Mutations in an antibody Fv against a YDG domain-containing protein

The starting design is an antibody Fv set against a largely loop-built surface of a YDG domain-containing protein from Polynucleobacter paneuropaeus. All structures and binding outcomes described here come from computation, not measurement.

Target sequence, possibly one domain of the protein: TLTVTGSTAVDKVYDGSLTVTISGGSLVGVVGTDDVSLNQAGNFSQTNVGLNLVVTAANTLSGAAAGNYTITQPTDLTASITPK

Starting design: VH: EVKLHQSGAELVNPGASVKISCKAPGYTSSSRVIEWVKQRPGHGLEWIGEIKLYNGKTNYNEKFKDKATFTADTSSNTAYMQLSSLTSDDSAVYYCAKLPRRYWGQGTTVTVSS VL: DIELTQSPSSMYASLGERVTITCKASQDIYENVNWFQQKPGKSPKTLIYHTDNLLDGVPSRFSGSGSGQDYSLIISSLEFEDMGIYYCLQFLEEPLTFGGGTKLELK

A model of the two together, with the target as the first chain:
Amino acid sequence: TLTVTGSTAVDKVYDGSLTVTISGGSLVGVVGTDDVSLNQAGNFSQTNVGLNLVVTAANTLSGAAAGNYTITQPTDLTASITPK
Amino acid sequence: EVKLHQSGAELVNPGASVKISCKAPGYTSSSRVIEWVKQRPGHGLEWIGEIKLYNGKTNYNEKFKDKATFTADTSSNTAYMQLSSLTSDDSAVYYCAKLPRRYWGQGTTVTVSS
Amino acid sequence: DIELTQSPSSMYASLGERVTITCKASQDIYENVNWFQQKPGKSPKTLIYHTDNLLDGVPSRFSGSGSGQDYSLIISSLEFEDMGIYYCLQFLEEPLTFGGGTKLELK
């Protein structure tokens, strides 16, 4: 199982969507030089404005060796939605 | 369940300063926000402010901006709150927390003597 | 600052009773309400995030509801371990503010 370090969820201005940008994450536990890449993704649980809202990470793996791994999602991500 | 661990109780003189630590051994560079909260006996809860561990950015409740100073040490995964110019009104239990989550520290009692 | 007014400030209830605690905000807060439980001598414990999301490990007898300015924490069937003080928190805008608390005691 791979873990992810360094993830940051990015604050946004209200746009009516659940999507949130997650950046800065790095995979931990990759064997040797295996071809496996992190695709960073996440969502809010609701679209309304608020501070330090919970972000649910939904990262995925890609690459030739990705099928050999599972991923443990980061669980402490937050970001704010501010008024437009 | 990962818990925030705070430094121990403090008995301090009026006019002095105290520094409270809050260590989160279960999170590293991915940790984002530590909130600080004051509770006086028989009193409600007051938000003092927050610090973002990855970049050190702070936001203070205006009531506490001249009282509290937040710092962090990313190498030890520890946030700090310094309280300055202590008076009897500063006697309280102080918590660190991640407020959208279930993680609260155990509290640090500060008693300002006479 | 957004003021949160909790009602009642204290109450007695019997085991098995349905308990409702309310939190009224001084303005619309768009469901940005958390609920906390504090047992005597212990630190607070978060029960509910963003009006109605029950946190992991919190018994299913707890629930939340509300919109606009009016929010509620509900215990469907009171148990002995539920005694303590309950607080609401708004996180729409800084400073974050808490309600004054509701002390829940067994009858």
């Amino acid at each position: 199982t791979l873990t992810v370090t360094g993830s940051t969820a990015v604050d946004k201005v209200y746009d009516g969507s659940l999507t949130v940008t997650i950046s800065g994450g790095s995979l931990v536990g990759v064997v040797g030089t295996d071809d496996v890449s992190l695709n960073q993704a996440g969502n809010f649980s609701q679209t309304n404005v608020g501070l330090n809202l919970v972000v649910t990470a939904a990262n995925t793996l890609s690459g030739a060796a990705a099928g050999n791994y599972t991923i443990t999602q980061p669980t402490d991500l937050t970001a704010s939605i501010t008024p437009k | 369940e990962v818990k925030l661990h705070q430094s121990g109780a403090e008995l301090v003189n009026p006019g002095a300063s105290v520094k409270i630590s809050c260590k989160a051994p279960g999170y590293t560079s991915s940790s984002r926000v530590i909130e600080w909260v004051k509770q006086r006996p028989g009193h409600g809860l007051e938000w003092i402010g927050e610090i973002k561990l990855y970049n050190g950015k702070t936001n203070y409740n205006e009531k506490f901006k001249d009282k509290a100073t937040f710092t962090a040490d990313t190498s030890s995964n520890t946030a700090y709150m310094q309280l300055s110019s202590l008076t009897s009104d500063d006697s309280a239990v102080y918590y660190c927390a991640k407020l959208p989550r279930r993680y609260w520290g155990q509290g640090t009692t500060v008693t300002v003597s006479s | 600052d957004i003021e949160l007014t909790q009602s009642p400030s204290s109450m007695y209830a019997s085991l098995g009773e349905r308990v409702t605690i309310t939190c009224k905000a001084s303005q619309d807060i768009y469901e940005n309400v958390n609920w906390f439980q504090q047992k005597p001598g212990k630190s607070p414990k978060t029960l509910i995030y963003h009006t109605d999301n029950l946190l992991d490990g919190v018994p299913s007898r707890f629930s939340g509801s509300g919109s606009g300015q009016d929010y509620s924490l509900i215990i469907s069937s009171l148990e002995f371990e539920d005694m303590g003080i309950y607080y609401c928190l708004q996180f729409l805008e800084e400073p974050l503010t808490f309600g004054g608390g509701t002390k829940l005691e067994l009858k």

Numbering runs sequentially along each chain; residues marked VH or VL belong to the binder, and all others to the target.

VL lies along the target stretch from Q46 to V54. VL N32 hydrogen bonds to the backbone of V49, and VL L92 rests against that residue. VL F91 makes a backbone-to-backbone hydrogen bond with L51 and packs against L53. VL H50 meets Q46, while the framework residue VL Y49 covers V54 and hydrogen bonds to its backbone. On the other chain, VH E35 and VH E50 hydrogen bond to N52, VH K98 forms a salt bridge with D76, and VH Y54 leans on T8.

The first design, VL F91N, ranks lower than the start. The phenylalanine in CDR-L3 supplied a backbone bond to L51 and a ring against L53; with asparagine, the Fv has no reliable pose. Any ordinary backbone could offer that bond, so the lost hydrophobic packing is the likelier cost in this setting.

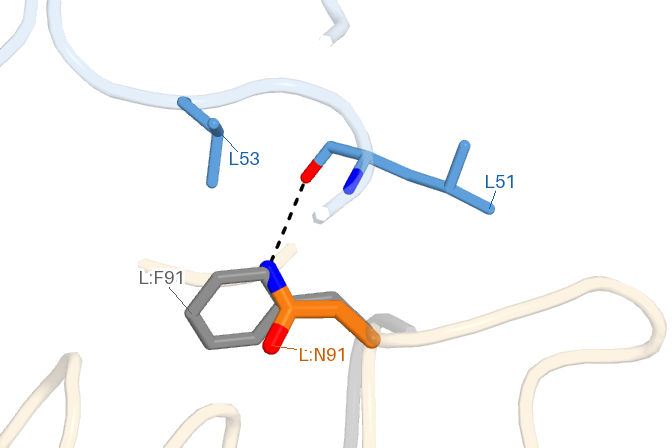
VL F91N beside target L51 and L53, with the old side chain gray, the new one orange and target residues blue. In every panel, a dashed line is a polar contact in that particular model; the text counts only contacts that most of the models share.

With VH S29I/E35Q and VL N32Y, predicted binding is far weaker, and the model cannot place the Fv with confidence. VH S29 had no stable contact, but VH E35 bonded to N52 and VL N32 to the V49 backbone. Removing a charge from one and putting a ring at the other could each disturb the interface, and this design cannot separate them.

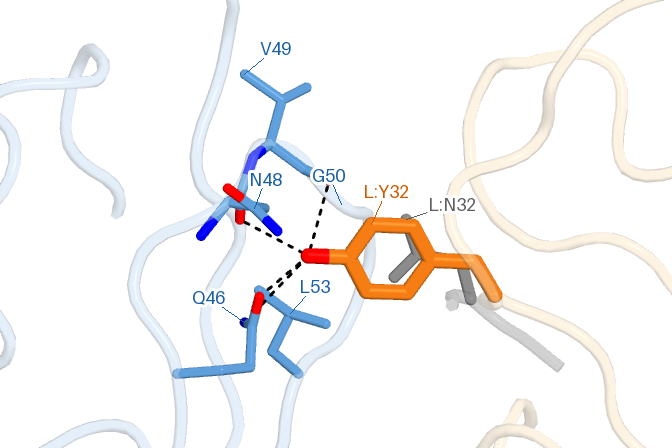
VL N32Y with target Q46, N48, V49, G50 and L53.

VH E50P is strongly disfavored by the calculation. The CDR-H2 glutamate hydrogen bonded to N52, and no dependable pose remains without it. A proline side chain cannot make that bond, and its ring may also distort the strand leading into the loop.

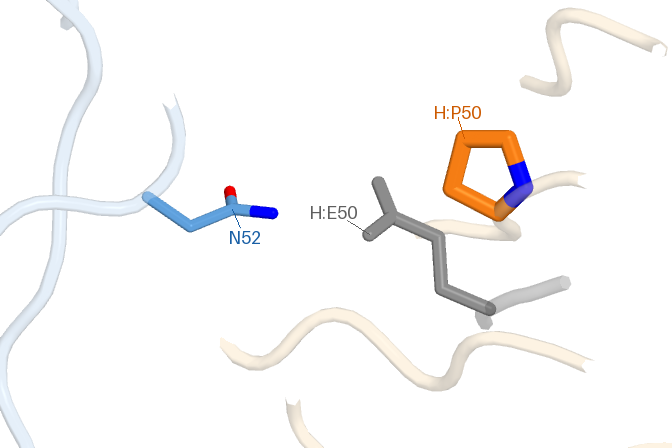
VH E50P and target N52.

Combining VH V33N with VL Y49L/E93K gives a much poorer predicted binder, again with an uncertain pose. VH V33 only grazed N52 and T78, and VL E93 only grazed L51. VL Y49 had the most to lose, since leucine is shorter and lacks a hydroxyl for the V54 backbone. That makes it a plausible cause, though the other mutations, including a charge reversal, may contribute.

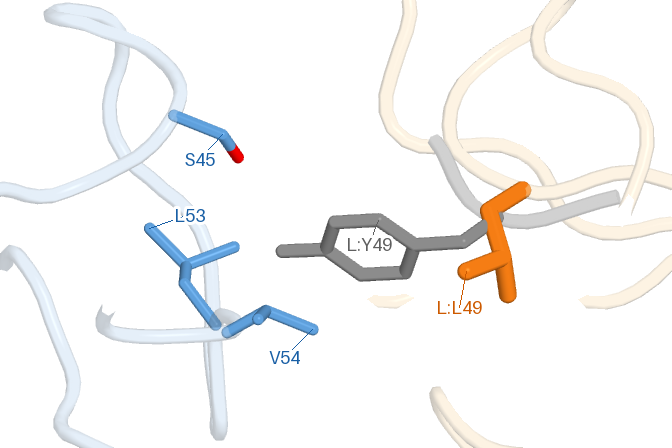
VL Y49L near target S45, L53 and V54.

VL N32F alone ranks far lower. The CDR-L1 amide that bonded to the V49 backbone gives way to a bulky ring with no polar group, and the Fv finds no convincing placement. This position appears to need a compact or flexible partner for the target's exposed backbone, which could also account for the result with tyrosine.

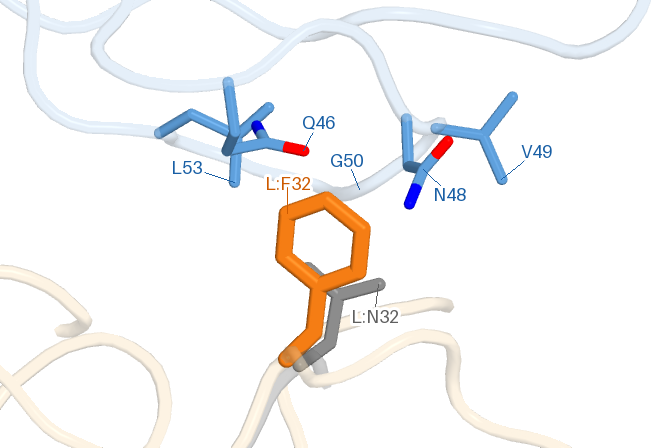
VL N32F, laid onto the earlier design's pose, with target Q46, N48, V49, G50 and L53.

VH S30T leaves predicted binding about the same. Serine brushed G6 and S7, whereas threonine brushes D76. In CDR-H3, VH L99 gains packing on N52 and VH P100 on V54, without a net benefit. A similar small hydroxyl residue seems tolerated here, but the start remains the running best.

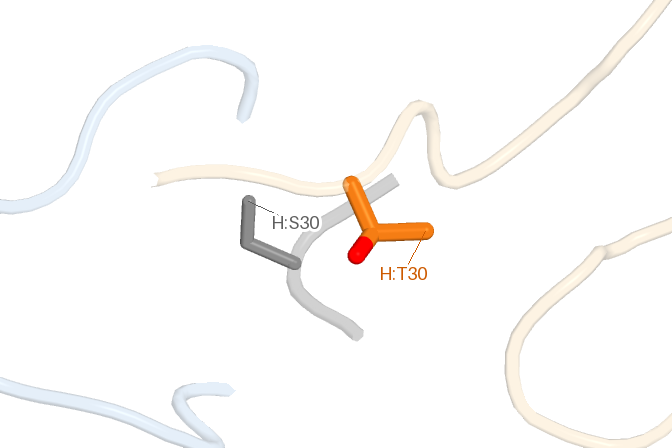
VH S30T, with the old binder laid onto the new pose and no target residue close enough to be drawn.

Predicted affinity decreases sharply with VH S30D and VL N32I/F91Y, and no trustworthy pose emerges. Aspartate brings a charge to the light contact with G6 and S7, isoleucine removes the amide that bonded to V49, and tyrosine adds a hydroxyl to the ring on L53. Another nonpolar residue at VL 32 fits the earlier pattern, although its share of the loss is unknown.

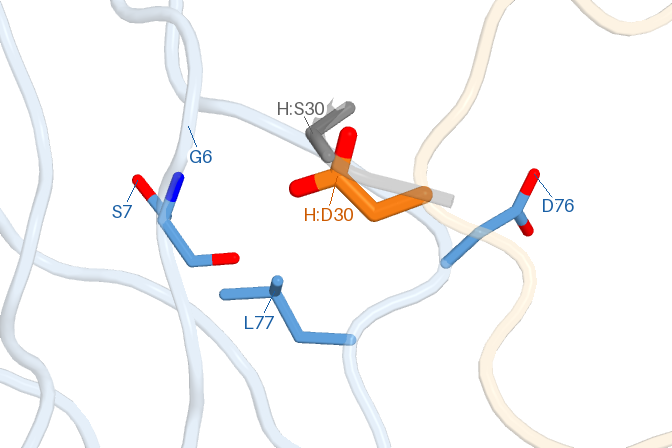
VH S30D with target G6, S7, D76 and L77.

VL Y30L ranks higher and becomes the running best. Tyrosine and leucine both make only glancing contact with N48 and V49, so the contacts do not explain the gain. A smaller aliphatic side chain may simply sit more easily beside this turn of the target.

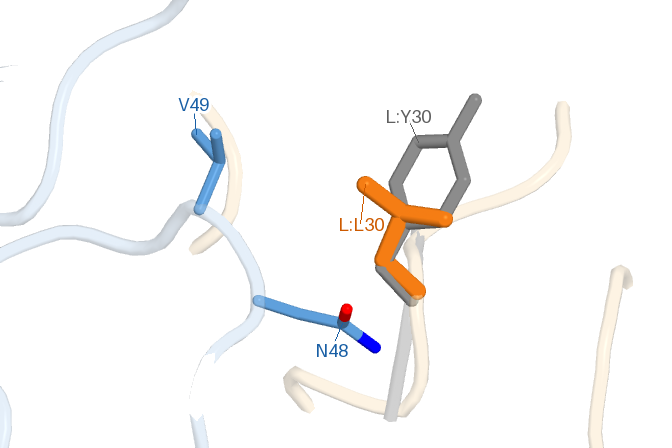
VL Y30L next to target N48 and V49.

Adding VL E94Y makes predicted binding stronger, and it too is carried forward. The CDR-L3 glutamate hardly reached L51, while tyrosine packs against it. An aromatic ring is a more natural neighbor for leucine than a carboxylate, so the gain probably comes from covering this hydrophobic side chain.

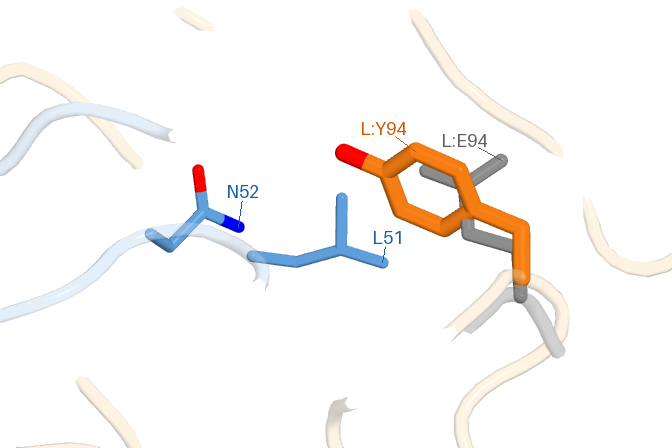
VL E94Y with target L51 and N52.

VH Y27Q/V33G/Y103F is a poorer predicted binder than the running best. VH 27 has no lasting contact either way. Glycine gives up the packing that VH V33 makes on N52 in the running best, and phenylalanine only skims D76, where VH Y103 packed. VH K52 and VH P100 pick up contacts with N52, but VH K52 loses a salt bridge to D11, VH R101 loses one to D76, and VH S30 loses its bond to the G6 backbone. The losses seem to outweigh the gains.

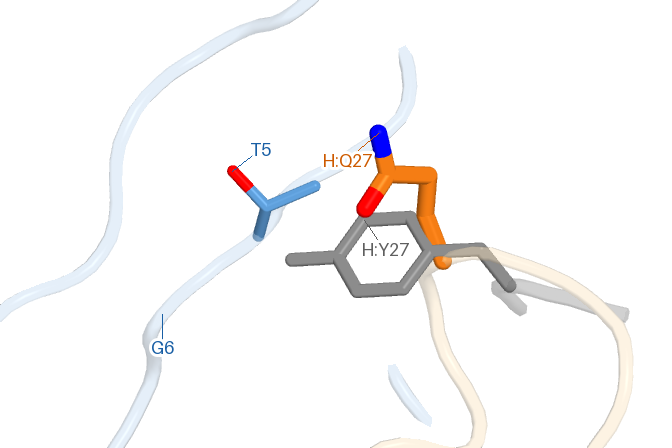
VH Y27Q near target T5 and G6.

The calculation heavily disfavors VH S29N/S30I/E50D. Asparagine at VH 29 stays in loose contact around T75 and D76, and aspartate at VH 50 keeps the hydrogen bond to N52. Isoleucine, however, drops the bonding to the G6 and S7 backbone that VH S30 provides in the running best, and the VH R101 salt bridge to D76 also goes. New contacts from VL L30 to N48 and VL H50 to Q46 do not compensate. The missing hydroxyl at VH 30 is a reasonable suspect, but is not isolated.

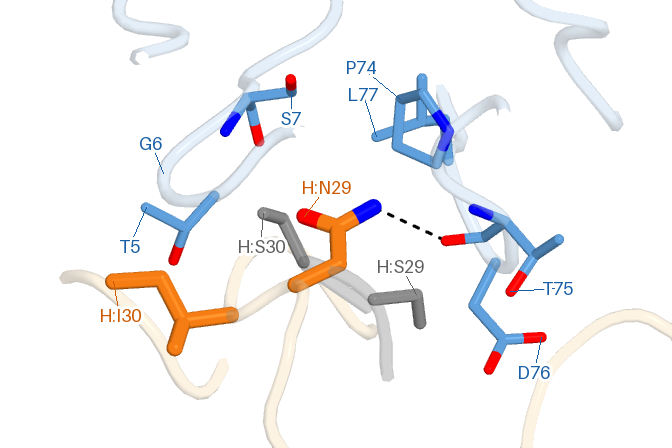
VH S29N/S30I with target T5, G6, S7, P74, T75, D76 and L77.

With VH R32Y/Y54G and VL N32Q, predicted affinity increases, giving a new running best. VH 32 barely meets D76 before or after, and glycine at VH 54 gives up what had become a faint contact with T8. Glutamine at VL 32 keeps the bond to the V49 backbone, adds one to Q46, and packs against V49 and G50, as suits a longer, flexible amide. The pose shifts: VH L99 settles on N52 and VH P100 on V54 and D76, while VH V33 and VH E35 lose their contacts with N52 and VH S30 its bond to G6. The glutamine is the most visible improvement, but the credit belongs to the set.

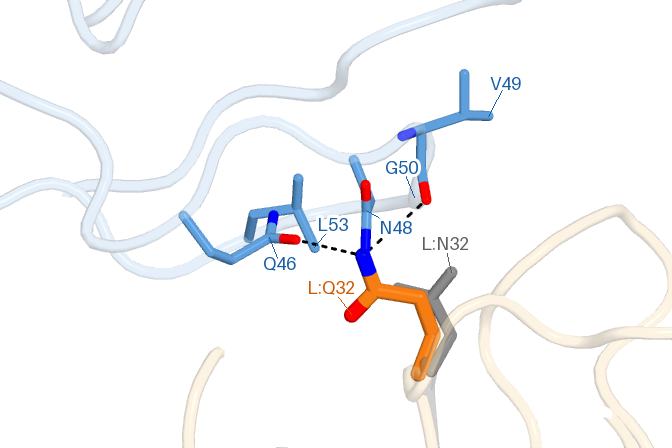
VL N32Q among target Q46, N48, V49, G50 and L53.

VH R102I ranks about level with the running best and is not kept. Neither side chain holds a contact with the target, which fits the indifference to charge at this CDR-H3 position. Neighboring VH R101 loses its packing on V54 at little apparent cost.

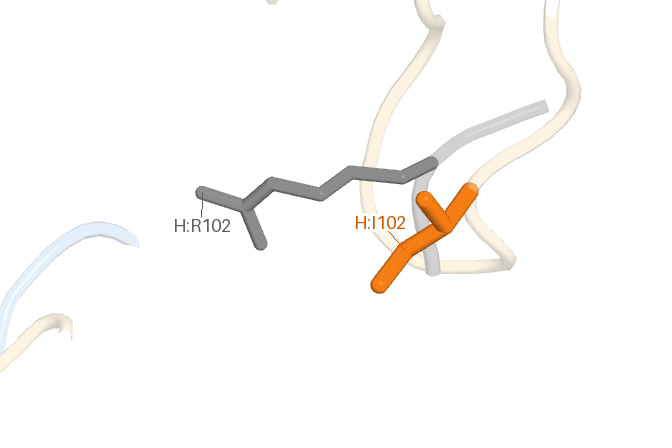
VH R102I, with no target residue near enough to be drawn.

Predicted binding is also essentially unchanged by VH T28D/K52R with VL F91N, so the running best stands. Aspartate at VH 28, previously out of contact, packs on T5 and bonds to the G6 backbone. Arginine at VH 52 turns a marginal contact into a hydrogen bond with T78. VL N91 loses the packing on L53 but keeps the backbone bond to L51 and adds a side-chain bond to that backbone. This mutation ranked lower on its own in the starting design; here, the new polar contacts or the changed background may make up for the missing ring.

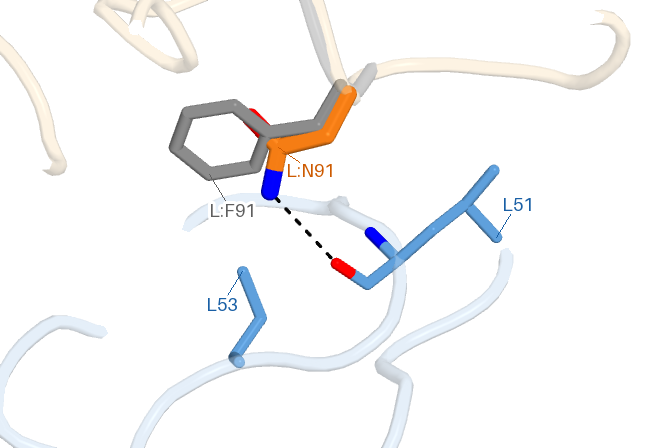
VL F91N with target L51 and L53.

VH S30L/K52T with VL Y94T ranks far below the running best. Both VH positions lose their light contacts, VH 30 with S7, P74 and L77, and VH 52 with T8, A9 and T78. Threonine at VL 94 scarcely reaches L51, and VL L30 loses its packing and backbone bond with N48. Uncovering L51 would undo the earlier gain from tyrosine, though the VH mutations may add to the drop.

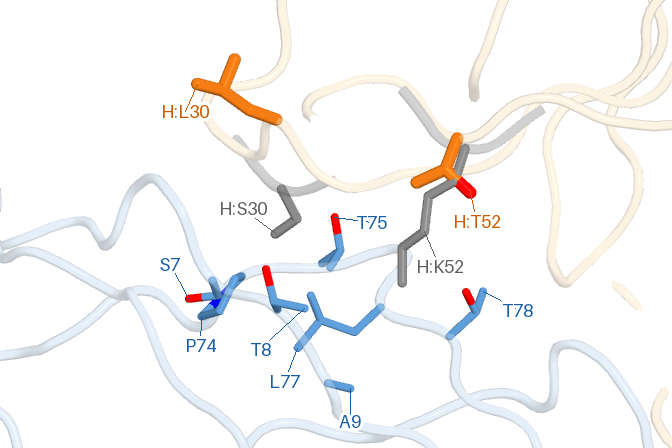
VH S30L/K52T with target S7, T8, A9, P74, T75, L77 and T78.

The best design overall carries VH R32Y/Y54G and VL Y30L/N32Q/E94Y. It ranks far higher than the start, and its predicted interface is moderately confident.

Final design: VH: EVKLHQSGAELVNPGASVKISCKAPGYTSSSYVIEWVKQRPGHGLEWIGEIKLGNGKTNYNEKFKDKATFTADTSSNTAYMQLSSLTSDDSAVYYCAKLPRRYWGQGTTVTVSS VL: DIELTQSPSSMYASLGERVTITCKASQDILEQVNWFQQKPGKSPKTLIYHTDNLLDGVPSRFSGSGSGQDYSLIISSLEFEDMGIYYCLQFLEYPLTFGGGTKLELK

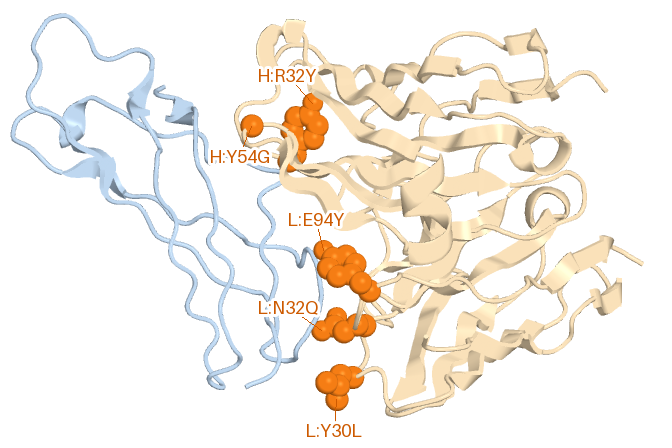
The final complex, with the target pale blue, the binder pale orange and the side chains that differ from the start as orange spheres.

The predictions favor a binder that follows the target from Q46 to V54, offering hydrogen bonds to its backbone and cover for its hydrophobic side chains. That means an amide at VL 32, with glutamine reaching both Q46 and V49, tyrosine at VL 94 against L51, and leucine at VL 30 beside N48. The best design also keeps VL Y49 on V54, VL H50 on Q46, VL L92 on V49 and VL F91 on L51 and L53, although asparagine can stand in at VL 91 alongside other changes. In VH, it retains an acidic partner for N52 at position 50, the K98 salt bridge to D76, and L99 and P100 packed over N52, V54, D76 and T78.

The calculations argue most directly against phenylalanine at VL 32 and proline at VH 50. Less certainly, because these mutations came in groups, they disfavor other bulky hydrophobic residues at VL 32, loss of the tyrosines at VL 49 and VL 94, and anything at VH 30 but a small hydroxyl residue.